Scientist: The target is a polymerase beta nucleotidyltransferase domain-containing protein from Pseudomonadota: MRALTITNEELAIVKQILQTHIPNLEVWAFGSRVKGNAKPYSDLDLAVITKEPLSLQTHADLVDAFSESDLPWKVDIVDWALLTENFKHVVQSQYMVVQSRK

The starting binder is a nanobody, numbered sequentially along its chain: QVQLQESGGGLVQAGGSLRLSCAASGSFDIVYMMGWYRQAPGKLRELVAAIFYSGLKYYADSVKGRFTISRDNAKNTVYLQMNSLKAEDTAVYYCNAVVLYGGDGSEYWGQGTQVTVSS

Structure prediction before any mutation:
Amino acid sequence: MRALTITNEELAIVKQILQTHIPNLEVWAFGSRVKGNAKPYSDLDLAVITKEPLSLQTHADLVDAFSESDLPWKVDIVDWALLTENFKHVVQSQYMVVQSRK
Amino acid sequence: QVQLQESGGGLVQAGGSLRLSCAASGSFDIVYMMGWYRQAPGKLRELVAAIFYSGLKYYADSVKGRFTISRDNAKNTVYLQMNSLKAEDTAVYYCNAVVLYGGDGSEYWGQGTQVTVSS
């Protein structure tokens, strides 16, 4: 199952950051790295599947953790509770689960 | 409490260009997401492009490569550069935003601006 176009080492970094900061939330990857049209410099797009928006502190901690990591590309984080219905449909059309809800 | 002011619509010949602007004003902490929708007569409103506070951009397949969304966070303004316009791009274009205030997100709409592409 290799639809997500990042290395195993890169995925391990992503999972560790998510587990550290938002261990109980489901997270989906979407966008070019799921669709198979990513370039080497393409961002990794993550949707955090929330019912209520993440606190500003939690969002900032995630952004900082990804920014300080050894990942060679940017990680974009979107908050499901803040997405419009139309954009939720965009994400839902093609995604991969990166972290399951506990 | 939040107002979205659109500008830049008009009449243009096929192959031409237009630039739409949408400025958000009012009471909010940040503009989380801004986007452009369009609706032609007899059609459903469709999402054309969006840009998030993070810089993430989205384009519908029908406009990818021709339209460019950009943002000036200091002015809370989003721009849609529309190049290589076609008759099928004729529609009312609506600015849409999700803003954060006090930890809550709220969705707002502009009044719409007509874009007409003549052959």

Where do they meet?

Colleague: The binder's CDR2 lies against target strand residues Asp76 and Val78 and helix residues Phe87 and Val90. CDR1 and CDR3 meet the target loop around Leu82, while the framework touches target Thr84 and Asn86. All structures and binding effects here are computed, not measured.

Scientist: The first step changes binder leucine 56 to histidine and tyrosine 58 to tryptophan. What happens to affinity?

Colleague: Predicted affinity falls. In CDR2, His56 adds a hydrogen bond to target Asp76, and Trp58 keeps tyrosine's contacts with target Phe87 and Val90, but framework Leu47 loses target Asn86. An extra hydrogen bond need not bring a gain, since polar groups must shed water to form it.

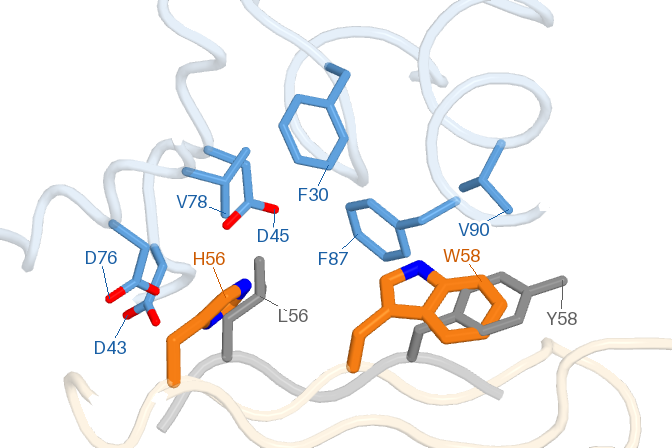
Leucine 56 to histidine and tyrosine 58 to tryptophan near target Asp76, Phe87 and Val90, with old side chains gray, new ones orange and target residues blue. The close-ups each come from a single predicted structure, whose polar contacts are dashed; the text goes by what most predictions agree on, which may be fewer bonds.

Scientist: Would serine 54 to threonine with glycine 105 to arginine hold the target more firmly?

Colleague: Yes, more firmly, by prediction, and this becomes the working design. Thr54 keeps CDR2's backbone hydrogen bond to target Lys74. In CDR3, where glycine only grazes target Leu82, Arg105 rests against it and hydrogen-bonds to the backbone of target Leu82 and Leu83. Binder Met33 also gains that Leu83. Arginine's long reach and hydrogen-bond donors suit an exposed loop backbone, though neither substitution is tested alone.

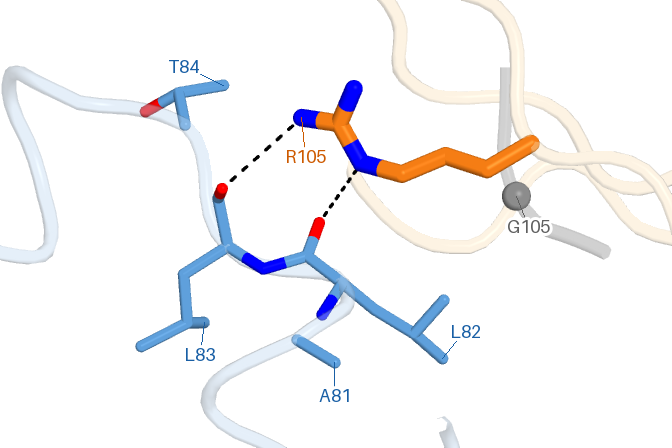
Glycine 105 to arginine beside target Ala81, Leu82, Leu83 and Thr84.

Scientist: After asparagine 96 to arginine and valine 98 to threonine, how well does it bind?

Colleague: Probably far less well. Both original CDR3 residues lightly touch the target loop, around Thr84. The variant adopts another pose, with Arg96 brushing target Glu9 and Thr98 making no lasting contact. Added bulk, charge or polarity may disturb the original fit.

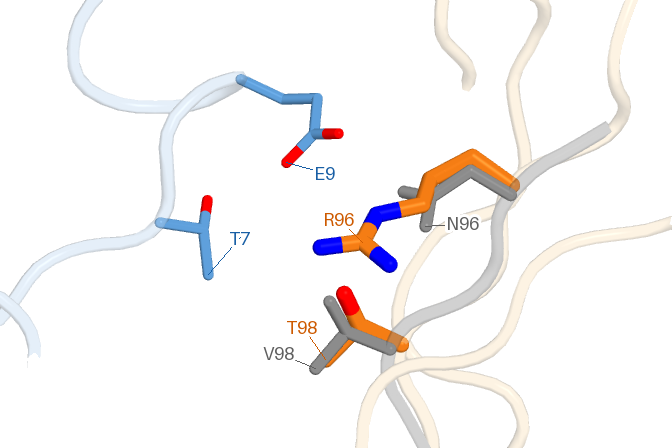
Asparagine 96 to arginine and valine 98 to threonine near target Thr7 and Glu9, with the earlier binder overlaid on the variant's pose.

Scientist: How would you classify leucine 100 to tyrosine?

Colleague: Strongly affinity-reducing, as modelled. This CDR3 leucine rests on target Leu82. Tyrosine keeps that contact and reaches target Pro53 and Leu56, but binder Met33 loses target Leu83 and binder Leu47 loses target Phe87. The larger ring seems to extend its reach at the expense of packing elsewhere.

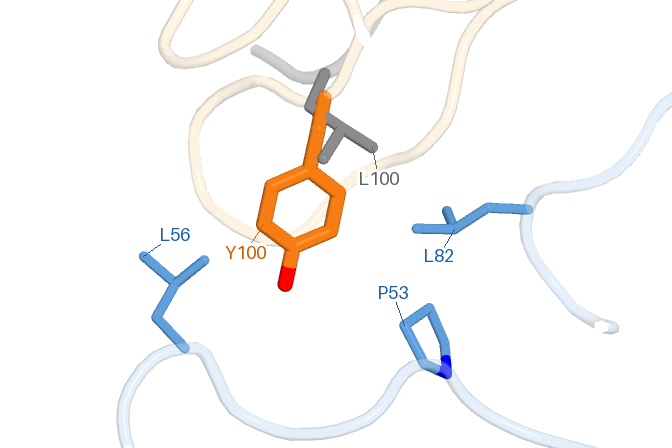
Leucine 100 to tyrosine beside target Pro53, Leu56 and Leu82.

Scientist: What do tyrosine 32 to histidine and tyrosine 58 to arginine do to affinity?

Colleague: Predicted affinity falls sharply, and no reliable pose emerges. In the working design, CDR1's Tyr32 hydrogen-bonds to the backbone of target Asp79 and leans on target Leu82, while Tyr58 covers target Phe87 and Val90. Histidine may be too short for the first job, and charged arginine poorly suited to the second.

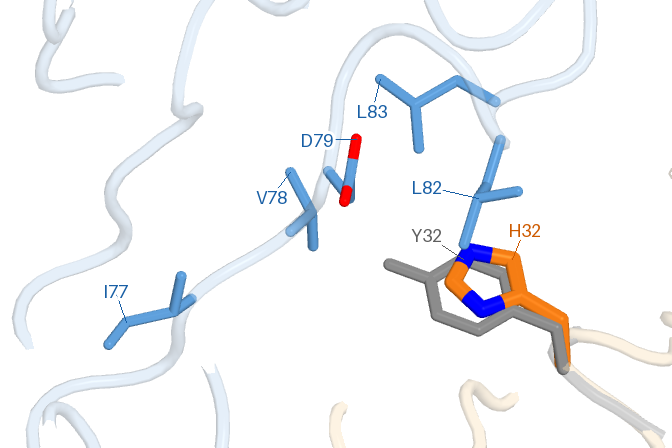
Tyrosine 32 to histidine, overlaid on the earlier pose, near target Asp79 and Leu82.

Scientist: Would methionine 33 to leucine with leucine 56 to glycine tighten the hold?

Colleague: No, the expected hold is weaker. CDR1's Met33 lies against target Leu83, Thr84 and Phe87, whereas the shorter, branched leucine only skims Thr84. Glycine at 56 gives up most of the contact with target Asp76. Binder Ala50 gains target Phe87, apparently too little compensation.

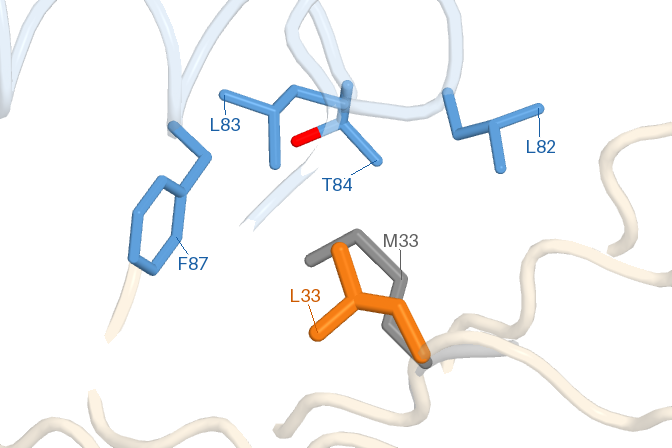
Methionine 33 to leucine beside target Leu83, Thr84 and Phe87.

Scientist: How well does it bind after leucine 56 to phenylalanine?

Colleague: Probably better than before, and the working design takes it on. Leucine packs against target Asp76 alone, while phenylalanine also meets target Phe30, Asp45 and Val78. Despite the two aspartates, this patch offers nonpolar surface, which a broad, flat ring plausibly covers better.

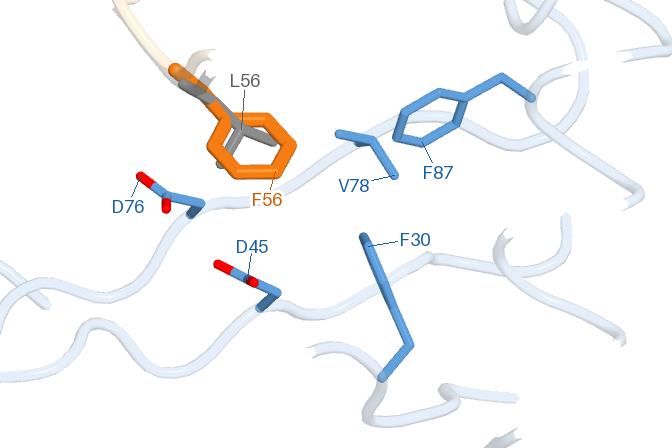
Leucine 56 to phenylalanine among target Phe30, Asp45, Asp76 and Val78.

Scientist: How do you class tyrosine 32 to aspartate with arginine 105 to glutamate?

Colleague: Strongly affinity-reducing in the prediction, with no dependable pose. Both original residues touch target Leu82 and hydrogen-bond to the target's backbone. Carboxylates cannot normally donate hydrogen bonds to backbone carbonyls, and they make poor neighbours for leucine, so either substitution could be responsible.

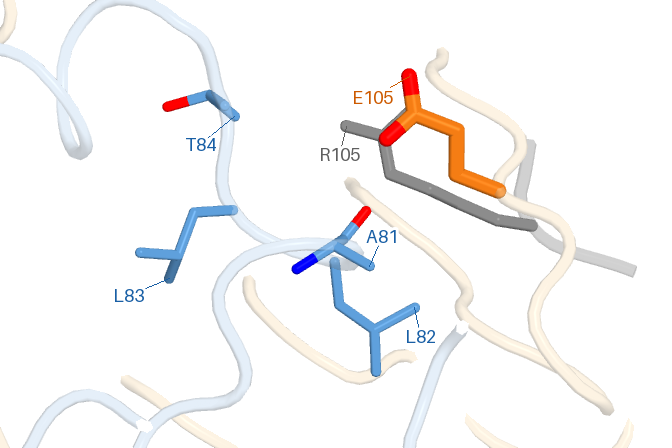
Arginine 105 to glutamate, overlaid on the earlier pose, near target Leu82 and Leu83.

Scientist: How does affinity respond to phenylalanine 56 to leucine and arginine 105 to serine?

Colleague: Predicted affinity drops steeply. Leucine only brushes the four target residues that the ring covers. Serine loses arginine's hydrogen bonds and scarcely reaches target Leu82, and binder Met33 lets go of target Leu83. Binder Thr54 regains a backbone bond to target Lys74, but both shorter side chains seem to leave gaps.

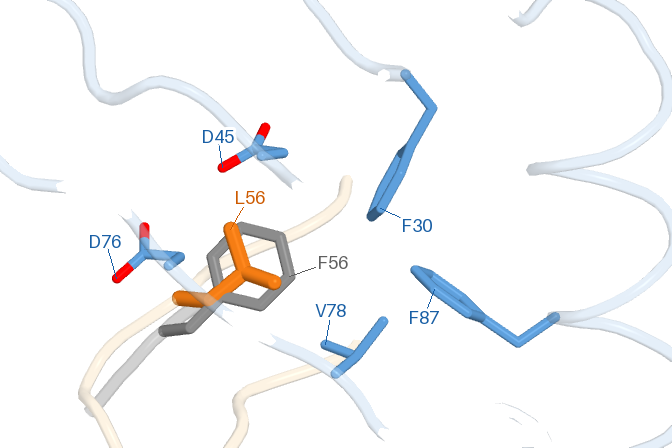
Phenylalanine 56 to leucine near target Phe30, Asp45, Asp76 and Val78.

Scientist: Would leucine 100 to phenylalanine with glutamate 107 to aspartate grip more firmly?

Colleague: No, much less firmly, according to the prediction. Phe100 trades target Leu82 for target Leu56, while CDR3 position 107 stays in faint contact with target Thr84. Binder Met33 loses target Leu83 and Thr84, despite new framework contacts with target Thr84 and Asn86. This echoes tyrosine at 100, suggesting that a ring here unsettles nearby packing.

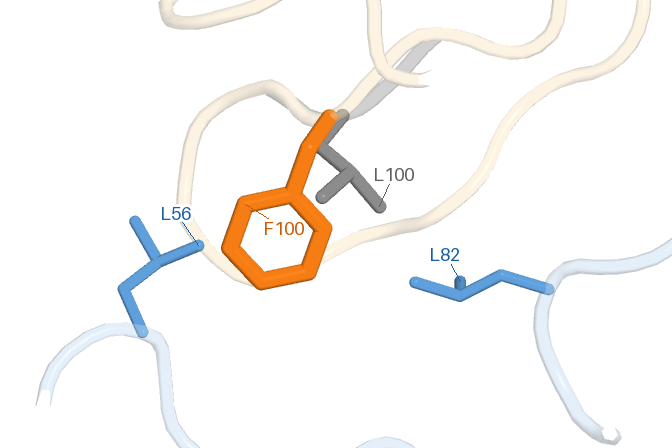
Leucine 100 to phenylalanine near target Leu56 and Leu82.

Scientist: After phenylalanine 56 to histidine and tyrosine 58 to valine, how does it fare?

Colleague: It probably binds far less well, and its placement is uncertain. Histidine is smaller and more polar than the ring covering target Phe30 and Val78, and valine offers less surface to target Phe87 and Val90. Both could thin the nonpolar contact.

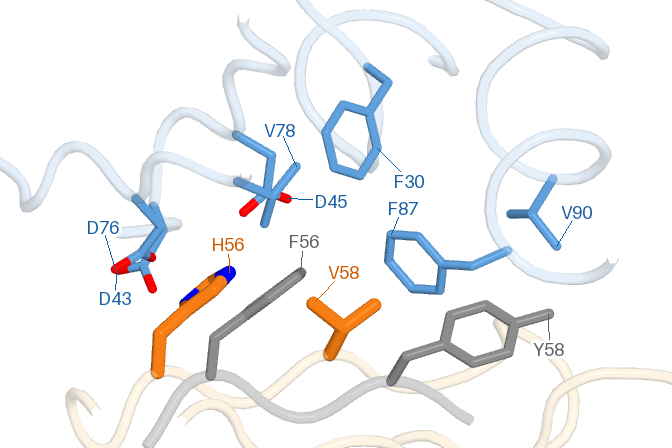
Phenylalanine 56 to histidine and tyrosine 58 to valine near target Phe30, Val78, Phe87 and Val90.

Scientist: Is tyrosine 58 to phenylalanine enhancing, reducing or neutral?

Colleague: Neutral, as computed, so the working design keeps tyrosine. Either ring sits against target Phe87 and Val90, which suggests that the hydroxyl adds little in this design.

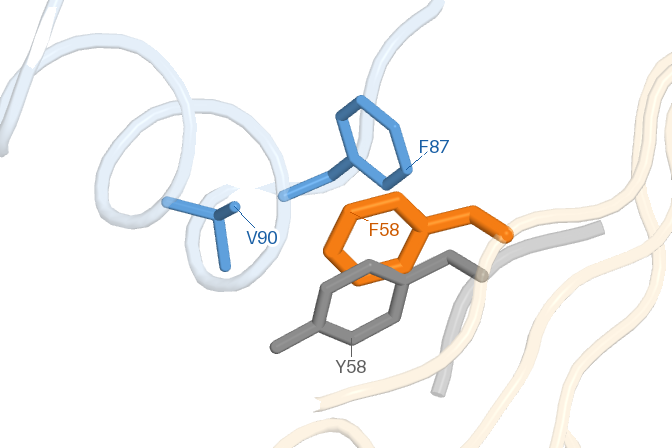
Tyrosine 58 to phenylalanine beside target Phe87 and Val90.

Scientist: What is the effect of methionine 33 to tryptophan with tyrosine 58 to isoleucine?

Colleague: Predicted affinity falls a long way, without a trustworthy pose. Rigid tryptophan may not fit where flexible methionine settles among target Leu83, Thr84 and Phe87. Isoleucine stays nonpolar but lacks a flat face for target Phe87. Their effects cannot be separated.

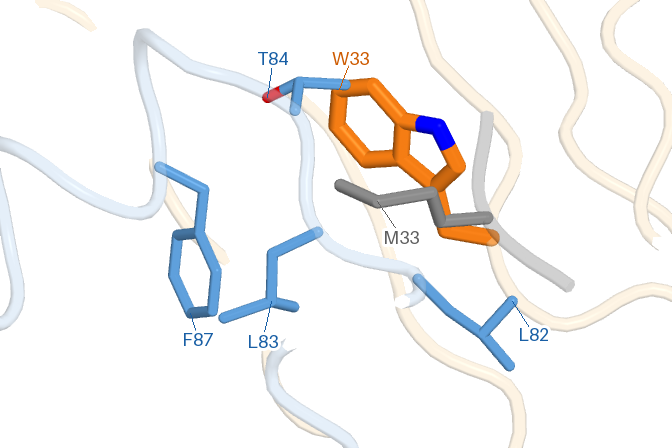
Methionine 33 to tryptophan near target Leu83, Thr84 and Phe87.

Scientist: Would phenylalanine 52 to methionine with phenylalanine 56 to tyrosine strengthen the hold?

Colleague: No, the modelled hold is much weaker. CDR2's Phe52 spans target Val78, Leu83 and Phe87, and methionine misses Leu83. Tyr56 exchanges target Phe30 for Phe87. Binder Met33 also loses target Leu83, and Arg105 its bond to target Leu82. Packing around the target loop appears to loosen.

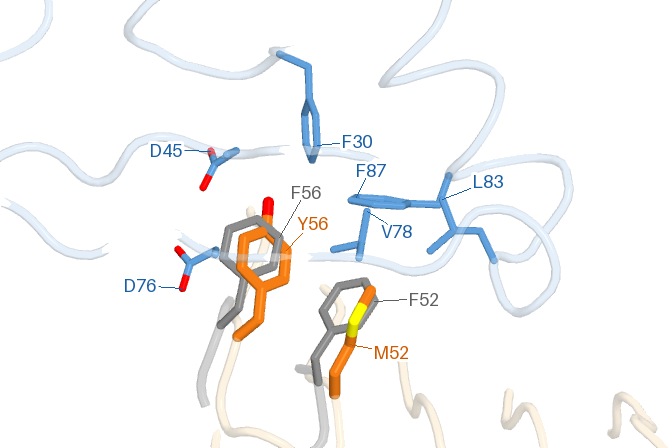
Phenylalanine 52 to methionine and phenylalanine 56 to tyrosine near target Phe30, Val78, Leu83 and Phe87.

Scientist: How well does it bind with tyrosine 32 to tryptophan and phenylalanine 52 to valine?

Colleague: Probably much less well. Trp32 keeps target Leu82 and reaches His59, but drops the hydrogen bond to the target's Asp79 backbone. Val52 just grazes target Val78, likely leaving a hollow where the ring sits, even though binder Phe56 picks up target Phe87.

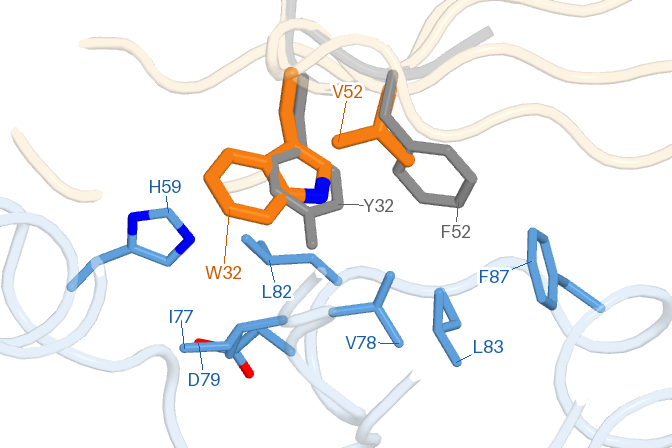
Tyrosine 32 to tryptophan and phenylalanine 52 to valine near target His59, Val78, Asp79 and Leu82.

Scientist: How would you classify phenylalanine 52 to histidine with phenylalanine 56 to leucine?

Colleague: Strongly affinity-reducing, by prediction, with no convincing pose. Histidine would bring polar atoms to the greasy cluster of target Val78, Leu83 and Phe87, and leucine at 56 undoes the earlier gain from phenylalanine.

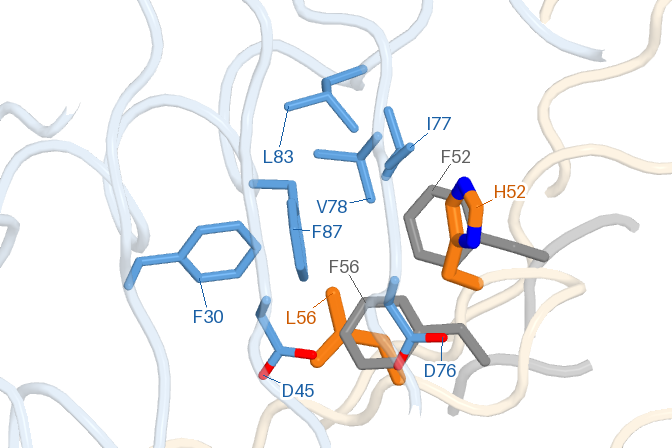
Phenylalanine 52 to histidine and phenylalanine 56 to leucine near target Phe30, Val78, Leu83 and Phe87.

Scientist: What happens to affinity with asparagine 96 to glycine and valine 99 to threonine?

Colleague: Predicted affinity rises, and both enter the working design. Neither new CDR3 residue makes lasting target contact, so direct contacts do not explain it. Elsewhere, binder Tyr32 gains packing and a hydrogen bond with target His59, and Tyr37 settles against target Thr84, while Arg105 loses its bond to target Leu82. A subtle change in loop shape may be responsible.

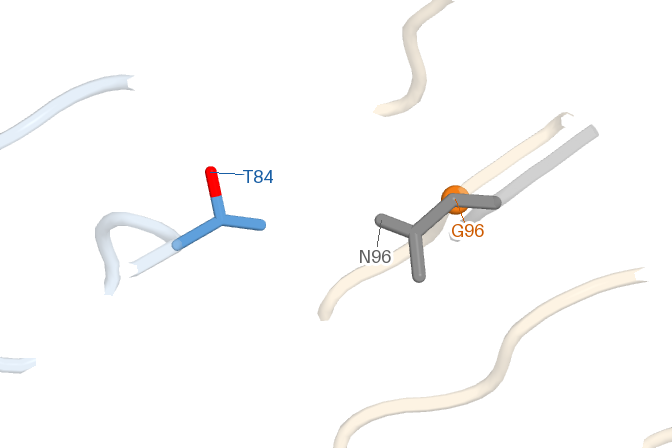
Asparagine 96 to glycine near target Thr84.

Scientist: Which design is best overall?

Colleague: That one, carrying Thr54, Phe56, Gly96, Thr99 and Arg105. Its predicted binding is far better than the starting design's, with a confidently modelled interface: QVQLQESGGGLVQAGGSLRLSCAASGSFDIVYMMGWYRQAPGKLRELVAAIFYTGFKYYADSVKGRFTISRDNAKNTVYLQMNSLKAEDTAVYYCGAVTLYGGDRSEYWGQGTQVTVSS

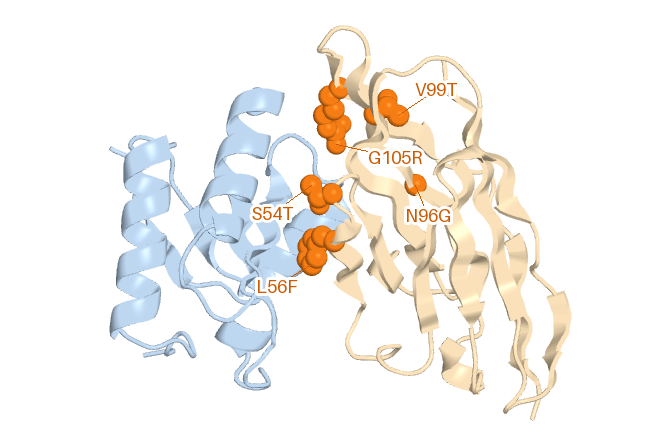
The final complex, with the target pale blue, the binder pale orange and side chains that differ from the start as orange spheres.

Scientist: So what does this target want from a binder?

Colleague: The predictions favor a close-fitting nonpolar centre. Binder Phe52 and flexible Met33 share target Leu83 and Phe87, and Phe56 covers target Asp45, Asp76 and Val78. Position 58 takes tyrosine or, in an earlier design, phenylalanine against target Phe87 and Val90. Leucine suits binder position 100, beside target Leu82.

Around that centre, they favor side chains that both pack and hydrogen-bond: binder Tyr32 to target His59 and the Asp79 backbone, Tyr37 to target Thr84, and Arg105 to the backbone of target Ala81 and Leu83. In the final model, target Lys35 also hydrogen-bonds to binder Tyr58 and forms a salt bridge with binder Asp61. Glycine at 96 with threonine at 99 appears to help indirectly.

They disfavor rings at binder position 100, smaller or more polar replacements at 52 and 56, nonaromatic residues at 58, acids at 32 and 105, and arginine at 96. Most of those warnings come from paired substitutions, so they are less certain for any one residue.